Fitting a nanobody to an anti-sigma factor antagonist

A surface of helices and loops that mixes greasy side chains with charges and exposed backbone poses a chemical problem: a binder must cover the nonpolar parts without stranding polar groups that water would otherwise satisfy. The target here was such a surface on an anti-sigma factor antagonist from Solirubrobacterales, possibly one domain of the protein. All structures and changes in binding were computed, and none was measured.

Target: MSLPPHEPPPFSLEQRRAQDGSRVVTVRGEIDLATAPEVQQALGARQDGETALVLDLLGTSFLDSSGIRVLVEAHRHGAAQGVPFRVAGSRPVRELLETTGVAAHLELVDAPPA

Starting nanobody: QVQLVETGGGLVQAGGSLRLSCVASGGTSTIFFMGWFRQAPGKERDFVAGIFIRVDLEYYQDSVKGRFTISRDNAKNTVYLQMNSLKPEDTAVYYCKAIPYDELSPRNFEEVWGRGTLVTVSS

Folding the sequences together gives this model.
Amino acid sequence: MSLPPHEPPPFSLEQRRAQDGSRVVTVRGEIDLATAPEVQQALGARQDGETALVLDLLGTSFLDSSGIRVLVEAHRHGAAQGVPFRVAGSRPVRELLETTGVAAHLELVDAPPA
Amino acid sequence: QVQLVETGGGLVQAGGSLRLSCVASGGTSTIFFMGWFRQAPGKERDFVAGIFIRVDLEYYQDSVKGRFTISRDNAKNTVYLQMNSLKPEDTAVYYCKAIPYDELSPRNFEEVWGRGTLVTVSS
């Protein structure tokens, strides 16, 4: 049963290891001041042997400034640690990242790895 | 709707400095993002620097990092671009962009542009 058409789904966060060794963090709902800390904590909780970190935002329709900060900080941290950080963005998220210039600092992908 | 007015453009010698100002006025108490973009003749409008107001997150195009600084004055709803060590390649019309935040419609990212201010850097 789907949620009402104009309401985002409840916030949820899941993690998995992809076939290529990437850690995939999947977020549904919105990233805002209330939920951004949980996303930041999940992105920061390194697993041994992960080859990349992928934030899957295909189910996310909105980021506020707190969400943007999480993305930028994750990118900077990955660069400092030599672990690639990639974002799979929904259309609204990609449009926000592009219109604010943040997309140029991120590696955007069409989908998380399988 | 927010209105943006840029000032501070002009002619400057290579190696010189300019400070651009962008004043946001009209109908909103909250700005989500303000930033500077530039368009050189025959080129697309490119990102230069931006700031997410509520979190004070600044970021810059790589080619201007270390030379340009974006800052703001919350009391005046004003964003500045301090441009140092200017190069002829920085010659462009500089545009301010804002994205107002509407708490009643937070998914609305309606952008607003200023009319631009010309910066010319001579060799």

Numbering runs sequentially along each chain, without an antibody scheme. Every edit was to the nanobody, and each design was compared with the best so far, called the parent sequence.

The first design, F52→S/Y59→L, changed two CDR2 aromatics. F52 lay against target I68, T100 and V102, while Y59 covered target T100 to V102 and H105 and hydrogen-bonded to the T100 backbone. Predicted affinity trailed the parent's by far. No reliable pose emerged, plausibly because both rings and a hydrogen-bonding hydroxyl had gone.

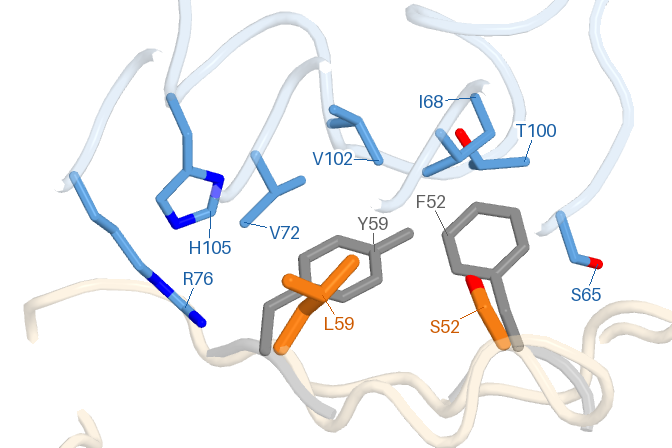
Y59→L and F52→S overlaid on the parent's pose near target I68, T100, V102 and H105, with old side chains gray, new ones orange and target residues blue. Throughout, dashed lines are the polar contacts of just the one model drawn; the text counts only contacts that most of the models share.

In F33→L/D56→S/P106→Y, CDR1's F33 had rested on target T100, while D56 in CDR2 and P106 in CDR3 only grazed target R69 and F62, respectively. Against the parent, these edits lowered predicted affinity sharply. The model could not place the binder with confidence, leaving the cause uncertain.

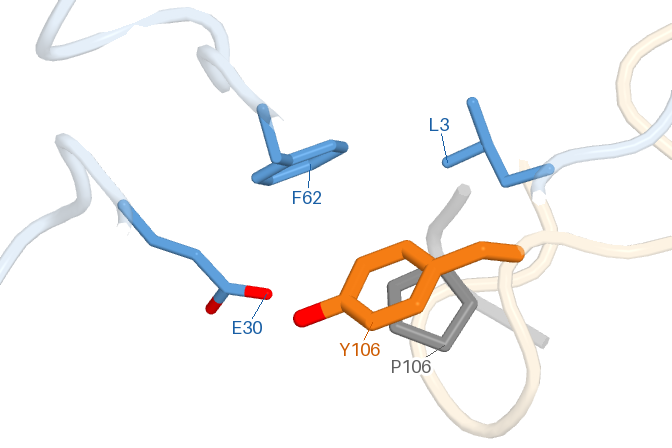
P106→Y near target L3, E30 and F62.

L57→W/Y101→H replaced a CDR2 leucine touching target I68 and V72 and a CDR3 tyrosine brushing target F62. The parent was outperformed in predicted binding, and this design took its place. W57 met target V72 and V102, H101 skimmed target D64, and the backbone hydrogen bond to target R69 passed from V55 to R54. The broad indole probably bridged helical nonpolar side chains better than leucine.

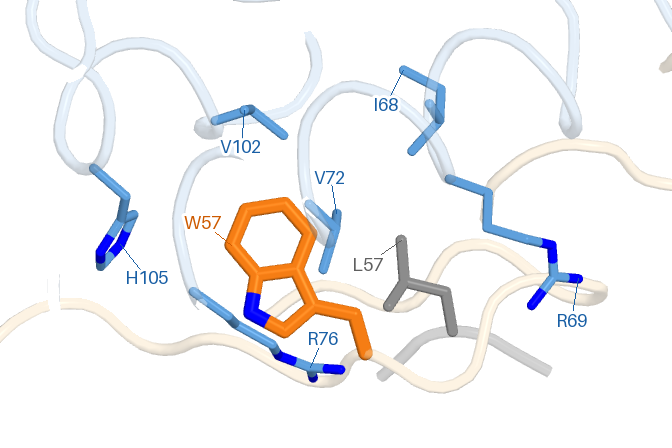
L57→W among target I68, R69, V72 and V102.

Next came V55→W/R107→N/F109→V. CDR2's V55 sat against target S65, I68 and R69. In CDR3, R107 touched target P8 and F62 and formed a salt bridge with target E30, while F109 grazed target L96. Expected affinity fell far short of the parent's, with no dependable pose. Crowding at the helix or removal of the charge pair could have been responsible.

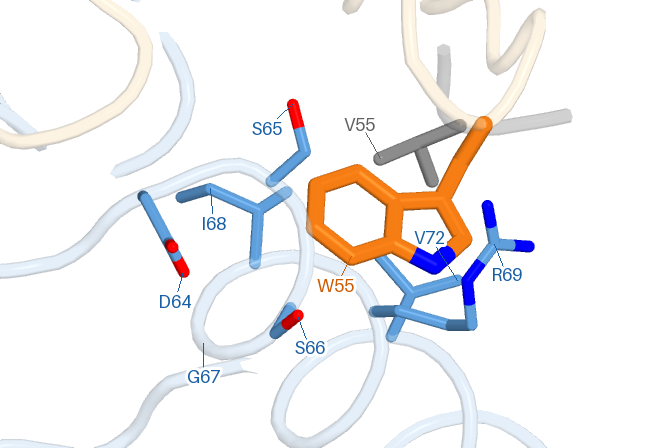
V55→W overlaid on the parent's pose beside target S65, I68 and R69.

F32→V/R107→H/F109→Q altered the same CDR3 pair along with CDR1's F32, which contacted target D64, I68 and L96. Relative to the parent, modelled affinity dropped. The pose shifted, V32 hardly reached target S65, H107 found no lasting partner and Q109 stayed marginal at target L96. Binder L104 gained a backbone bond to target L63, but K97 and E111 lost hydrogen bonds to target T99. The shorter side chains may have loosened the original fit.

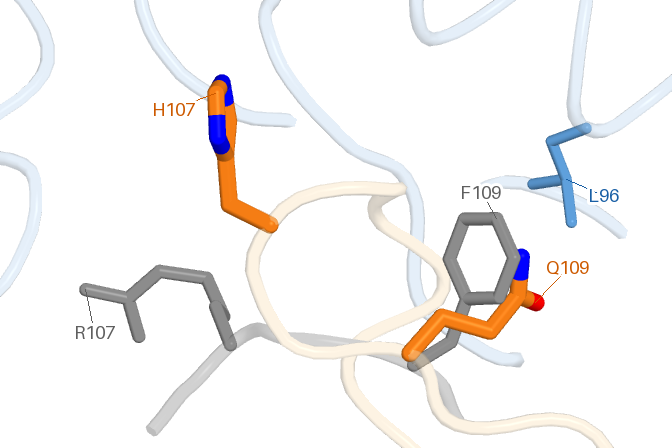
R107→H and F109→Q near target L96, with the old binder overlaid on the new pose.

V55→N/Y59→W exchanged the valine beside target S65, I68 and R69 and the tyrosine bonded to the target T100 backbone. The parent remained much the better predicted binder. In a shifted pose, N55 hydrogen-bonded to target S65 and W59 still covered target G101, V102 and H105, but backbone bonds to target T100, R69 and H105 disappeared. A new polar contact apparently could not repay those losses.

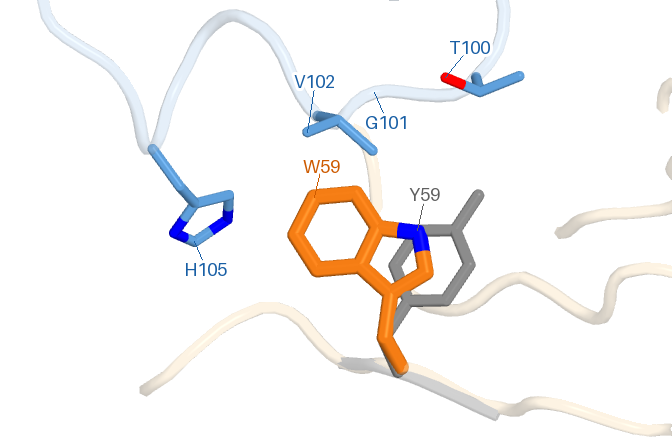
Y59→W beside target T100, G101, V102 and H105, with the old binder overlaid on the new pose.

F52→A/Y59→F removed the ring lying on target I68, T100 and V102, and the hydroxyl directed at the target T100 backbone. Computed affinity lagged far behind the parent's, and no trustworthy pose was found. Keeping a ring at 59 was not enough, though the cavity expected at 52 may have mattered as much as the hydroxyl.

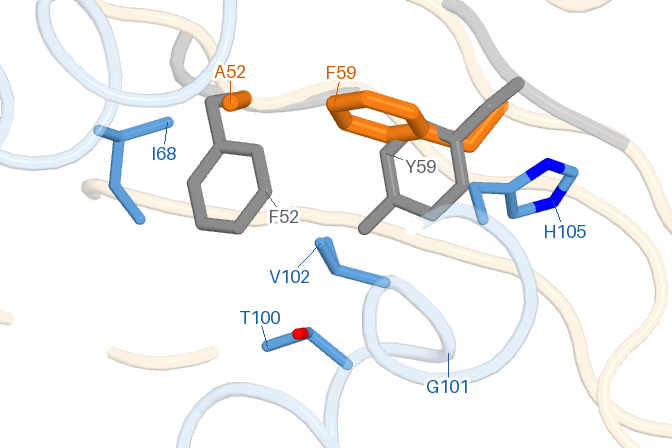
Y59→F and F52→A overlaid on the parent's pose near target I68, T100, V102 and H105.

P100→A/F109→Y/E110→D lay wholly in CDR3, where binder P100 and E110 had no stable contacts and F109 brushed target L96. These edits raised predicted affinity over the parent and were carried forward. Y109 settled against target F62 and L96 and hydrogen-bonded to the target L63 backbone, while H101 gained contact with target F62. A ring anchored by its hydroxyl is the likeliest explanation, although A100 and D110, still out of contact, could have reshaped the loop.

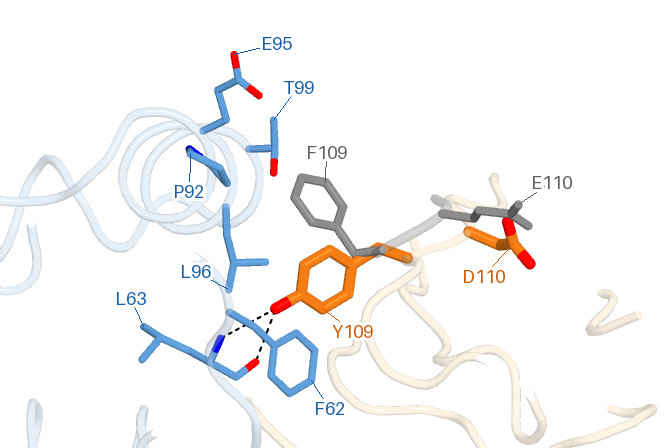
F109→Y and E110→D near target F62, L63 and L96.

Y59→I/R107→K/Y109→V replaced the residues bonded to the target T100 backbone, E30 side chain and L63 backbone, respectively. The parent kept the edge in predicted binding. I59 still touched target G101 and V102 and K107 touched target F62, but V109 lost its hold and all those polar links vanished. Positive charge alone evidently did not preserve the salt bridge, perhaps because lysine lacks arginine's reach.

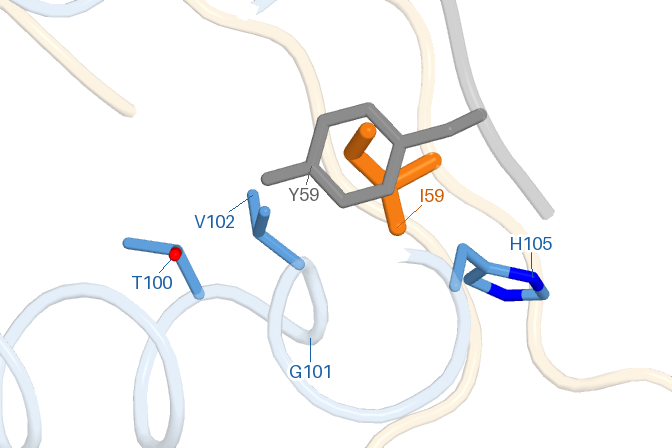
Y59→I beside target T100, G101, V102 and H105.

In F32→L/L104→R/N108→Y, the phenylalanine had contacted target D64, I68 and L96, while the two CDR3 residues had no steady partners. Predicted affinity exceeded the parent's, making this the new parent sequence. L32 fitted against target D64, S65 and L96, Y108 grazed target F62, and R104 remained free. Binder R54, V55 and W57 gained contacts with target S65, V72 and I68, respectively, suggesting that leucine let CDR2 sit closer to the helix.

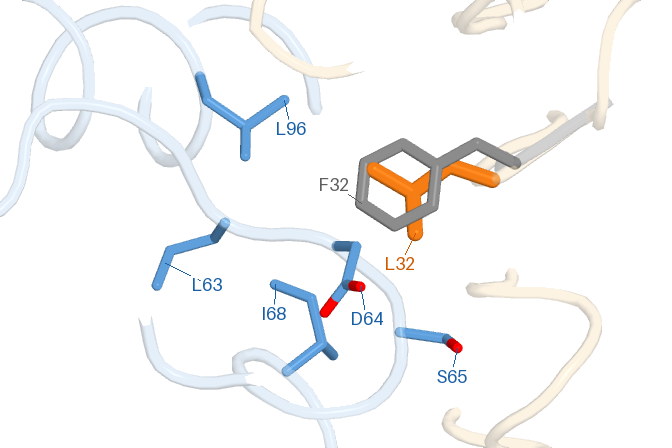
F32→L near target D64, S65, I68 and L96.

L32→F/H101→R/Y108→W changed the leucine on target D64, S65 and L96, the histidine on target F62 and the tyrosine just reaching it. From the parent's baseline, expected affinity fell steeply. All three new side chains touched target F62, while CDR2 lost contacts with target S65, L71 and V72. Bulk gathered around one ring may have drawn the binder off the helix.

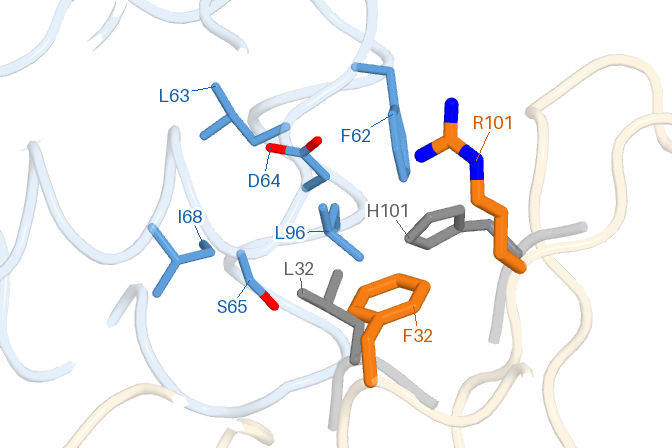
L32→F and H101→R near target F62, D64, S65 and L96.

W57→F/P106→M/R107→Y replaced the indole, now spanning target I68, L71, V72, V102 and L106, the proline skimming target F62, and the arginine paired with target E30. The parent stayed the stronger predicted binder. F57 retained only target V72 and V102, M106 remained peripheral, and Y107 made a neutral hydrogen bond to target E30. Reduced nonpolar coverage and the missing charge probably both contributed.

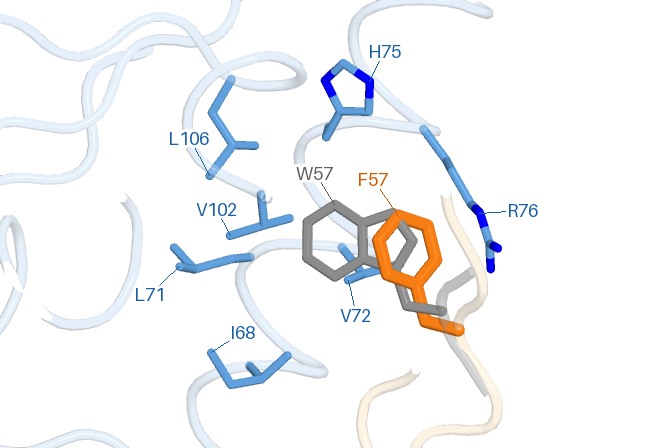
W57→F near target I68, L71, V72, V102 and L106.

F33→M/W57→L changed the ring on target T100 and the indole in that same nonpolar patch. Modelled affinity trailed the parent's by a wide margin. M33 still met target T100, while L57 touched target I68, R69 and V72 but missed L71, V102 and L106. Binder L32 also lost target D64 and L96. Leucine seemed too small to span the patch, though methionine may have shared the blame.

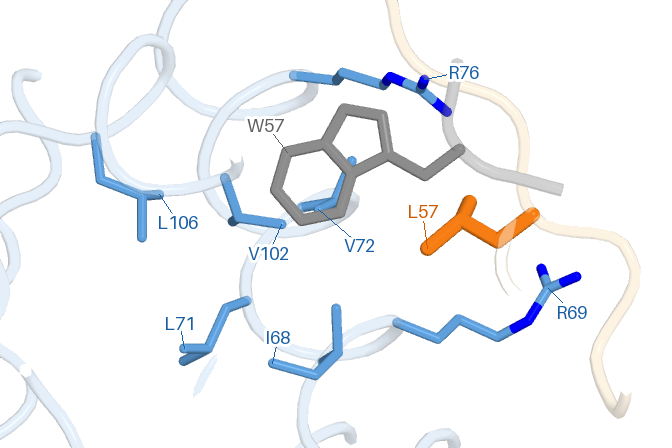
W57→L near target I68, R69, L71, V72, V102 and L106.

In L32→M/R54→L, the old leucine touched target D64, S65 and L96, and the CDR2 arginine lay on target S65 with its backbone bonded to target R69. Predicted affinity stayed near baseline, and the parent was retained. M32 kept only target D64, and W57 traded some contacts for others. L54 preserved the R69 bond, which, being made by backbone, probably needed no particular side chain.

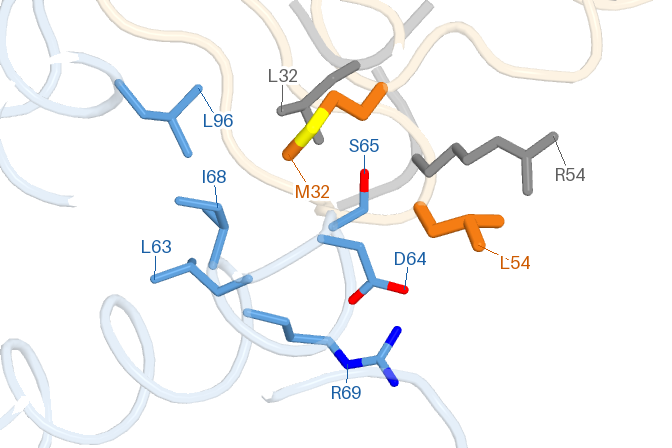
L32→M and R54→L near target D64, S65, R69 and L96.

R107→Y/Y109→F removed the charge facing target E30 and the hydroxyl bonded to the target L63 backbone. The parent was by far the better predicted binder. Y107 lay against target P8, E30 and F62 without a hydrogen bond, and F109 held only target L96. Rings alone apparently could not replace these polar anchors.

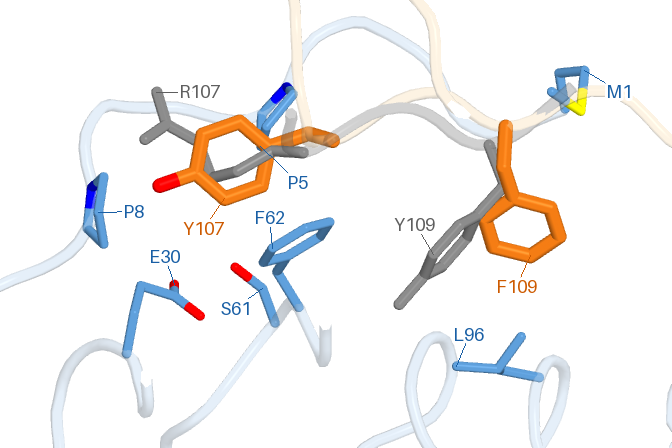
R107→Y and Y109→F near target P8, E30, F62 and L96.

L32→K/W57→D/K97→A put charges in place of the leucine on target L96 and the indole on the nonpolar patch, and removed a CDR3 lysine bonded to the side chain and backbone of target T99. Computed affinity fell far below the parent's, and no credible pose remained. Burying charges against greasy surfaces would be costly, as might losing the lysine's bonds.

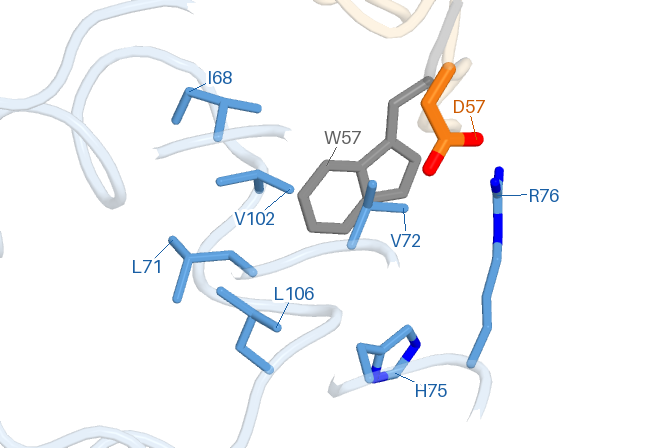
W57→D overlaid on the parent's pose near target I68, L71, V72, V102 and L106.

The best design overall carried L57→W/Y101→H, P100→A/F109→Y/E110→D and F32→L/L104→R/N108→Y. It was predicted to bind far better than the start, with a confidently modelled interface.

Final nanobody: QVQLVETGGGLVQAGGSLRLSCVASGGTSTILFMGWFRQAPGKERDFVAGIFIRVDWEYYQDSVKGRFTISRDNAKNTVYLQMNSLKPEDTAVYYCKAIAHDERSPRYYDEVWGRGTLVTVSS

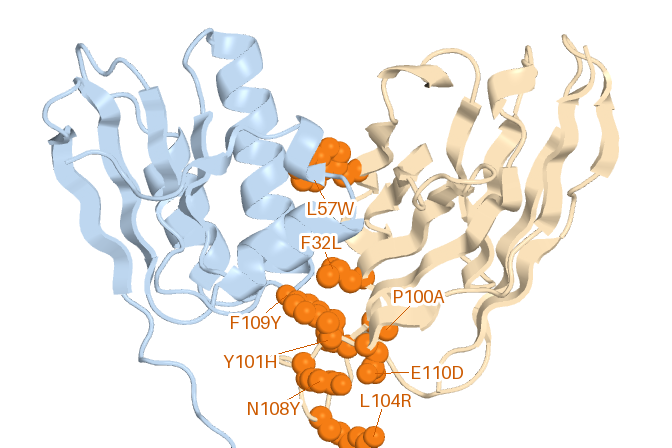
The whole final complex, with the target pale blue, the binder pale orange and side chains that differ from the start as orange spheres.

Because edits always came in groups, individual preferences remain inferences. The predictions favor a nonpolar center, with binder W57 spanning target I68, L71, V72, V102 and L106, supported by F52, a compact V55 and F33 on target T100. Leucine suited position 32, where methionine seemed tolerable. Around that center they favor specific polar anchors: binder Y59 and Y109 to the target T100 and L63 backbones, R107 to target E30, and K97 to target T99. They disfavor shrinking the central aromatics, burying charge, crowding target F62, and replacing an anchor with a side chain that cannot make its bond.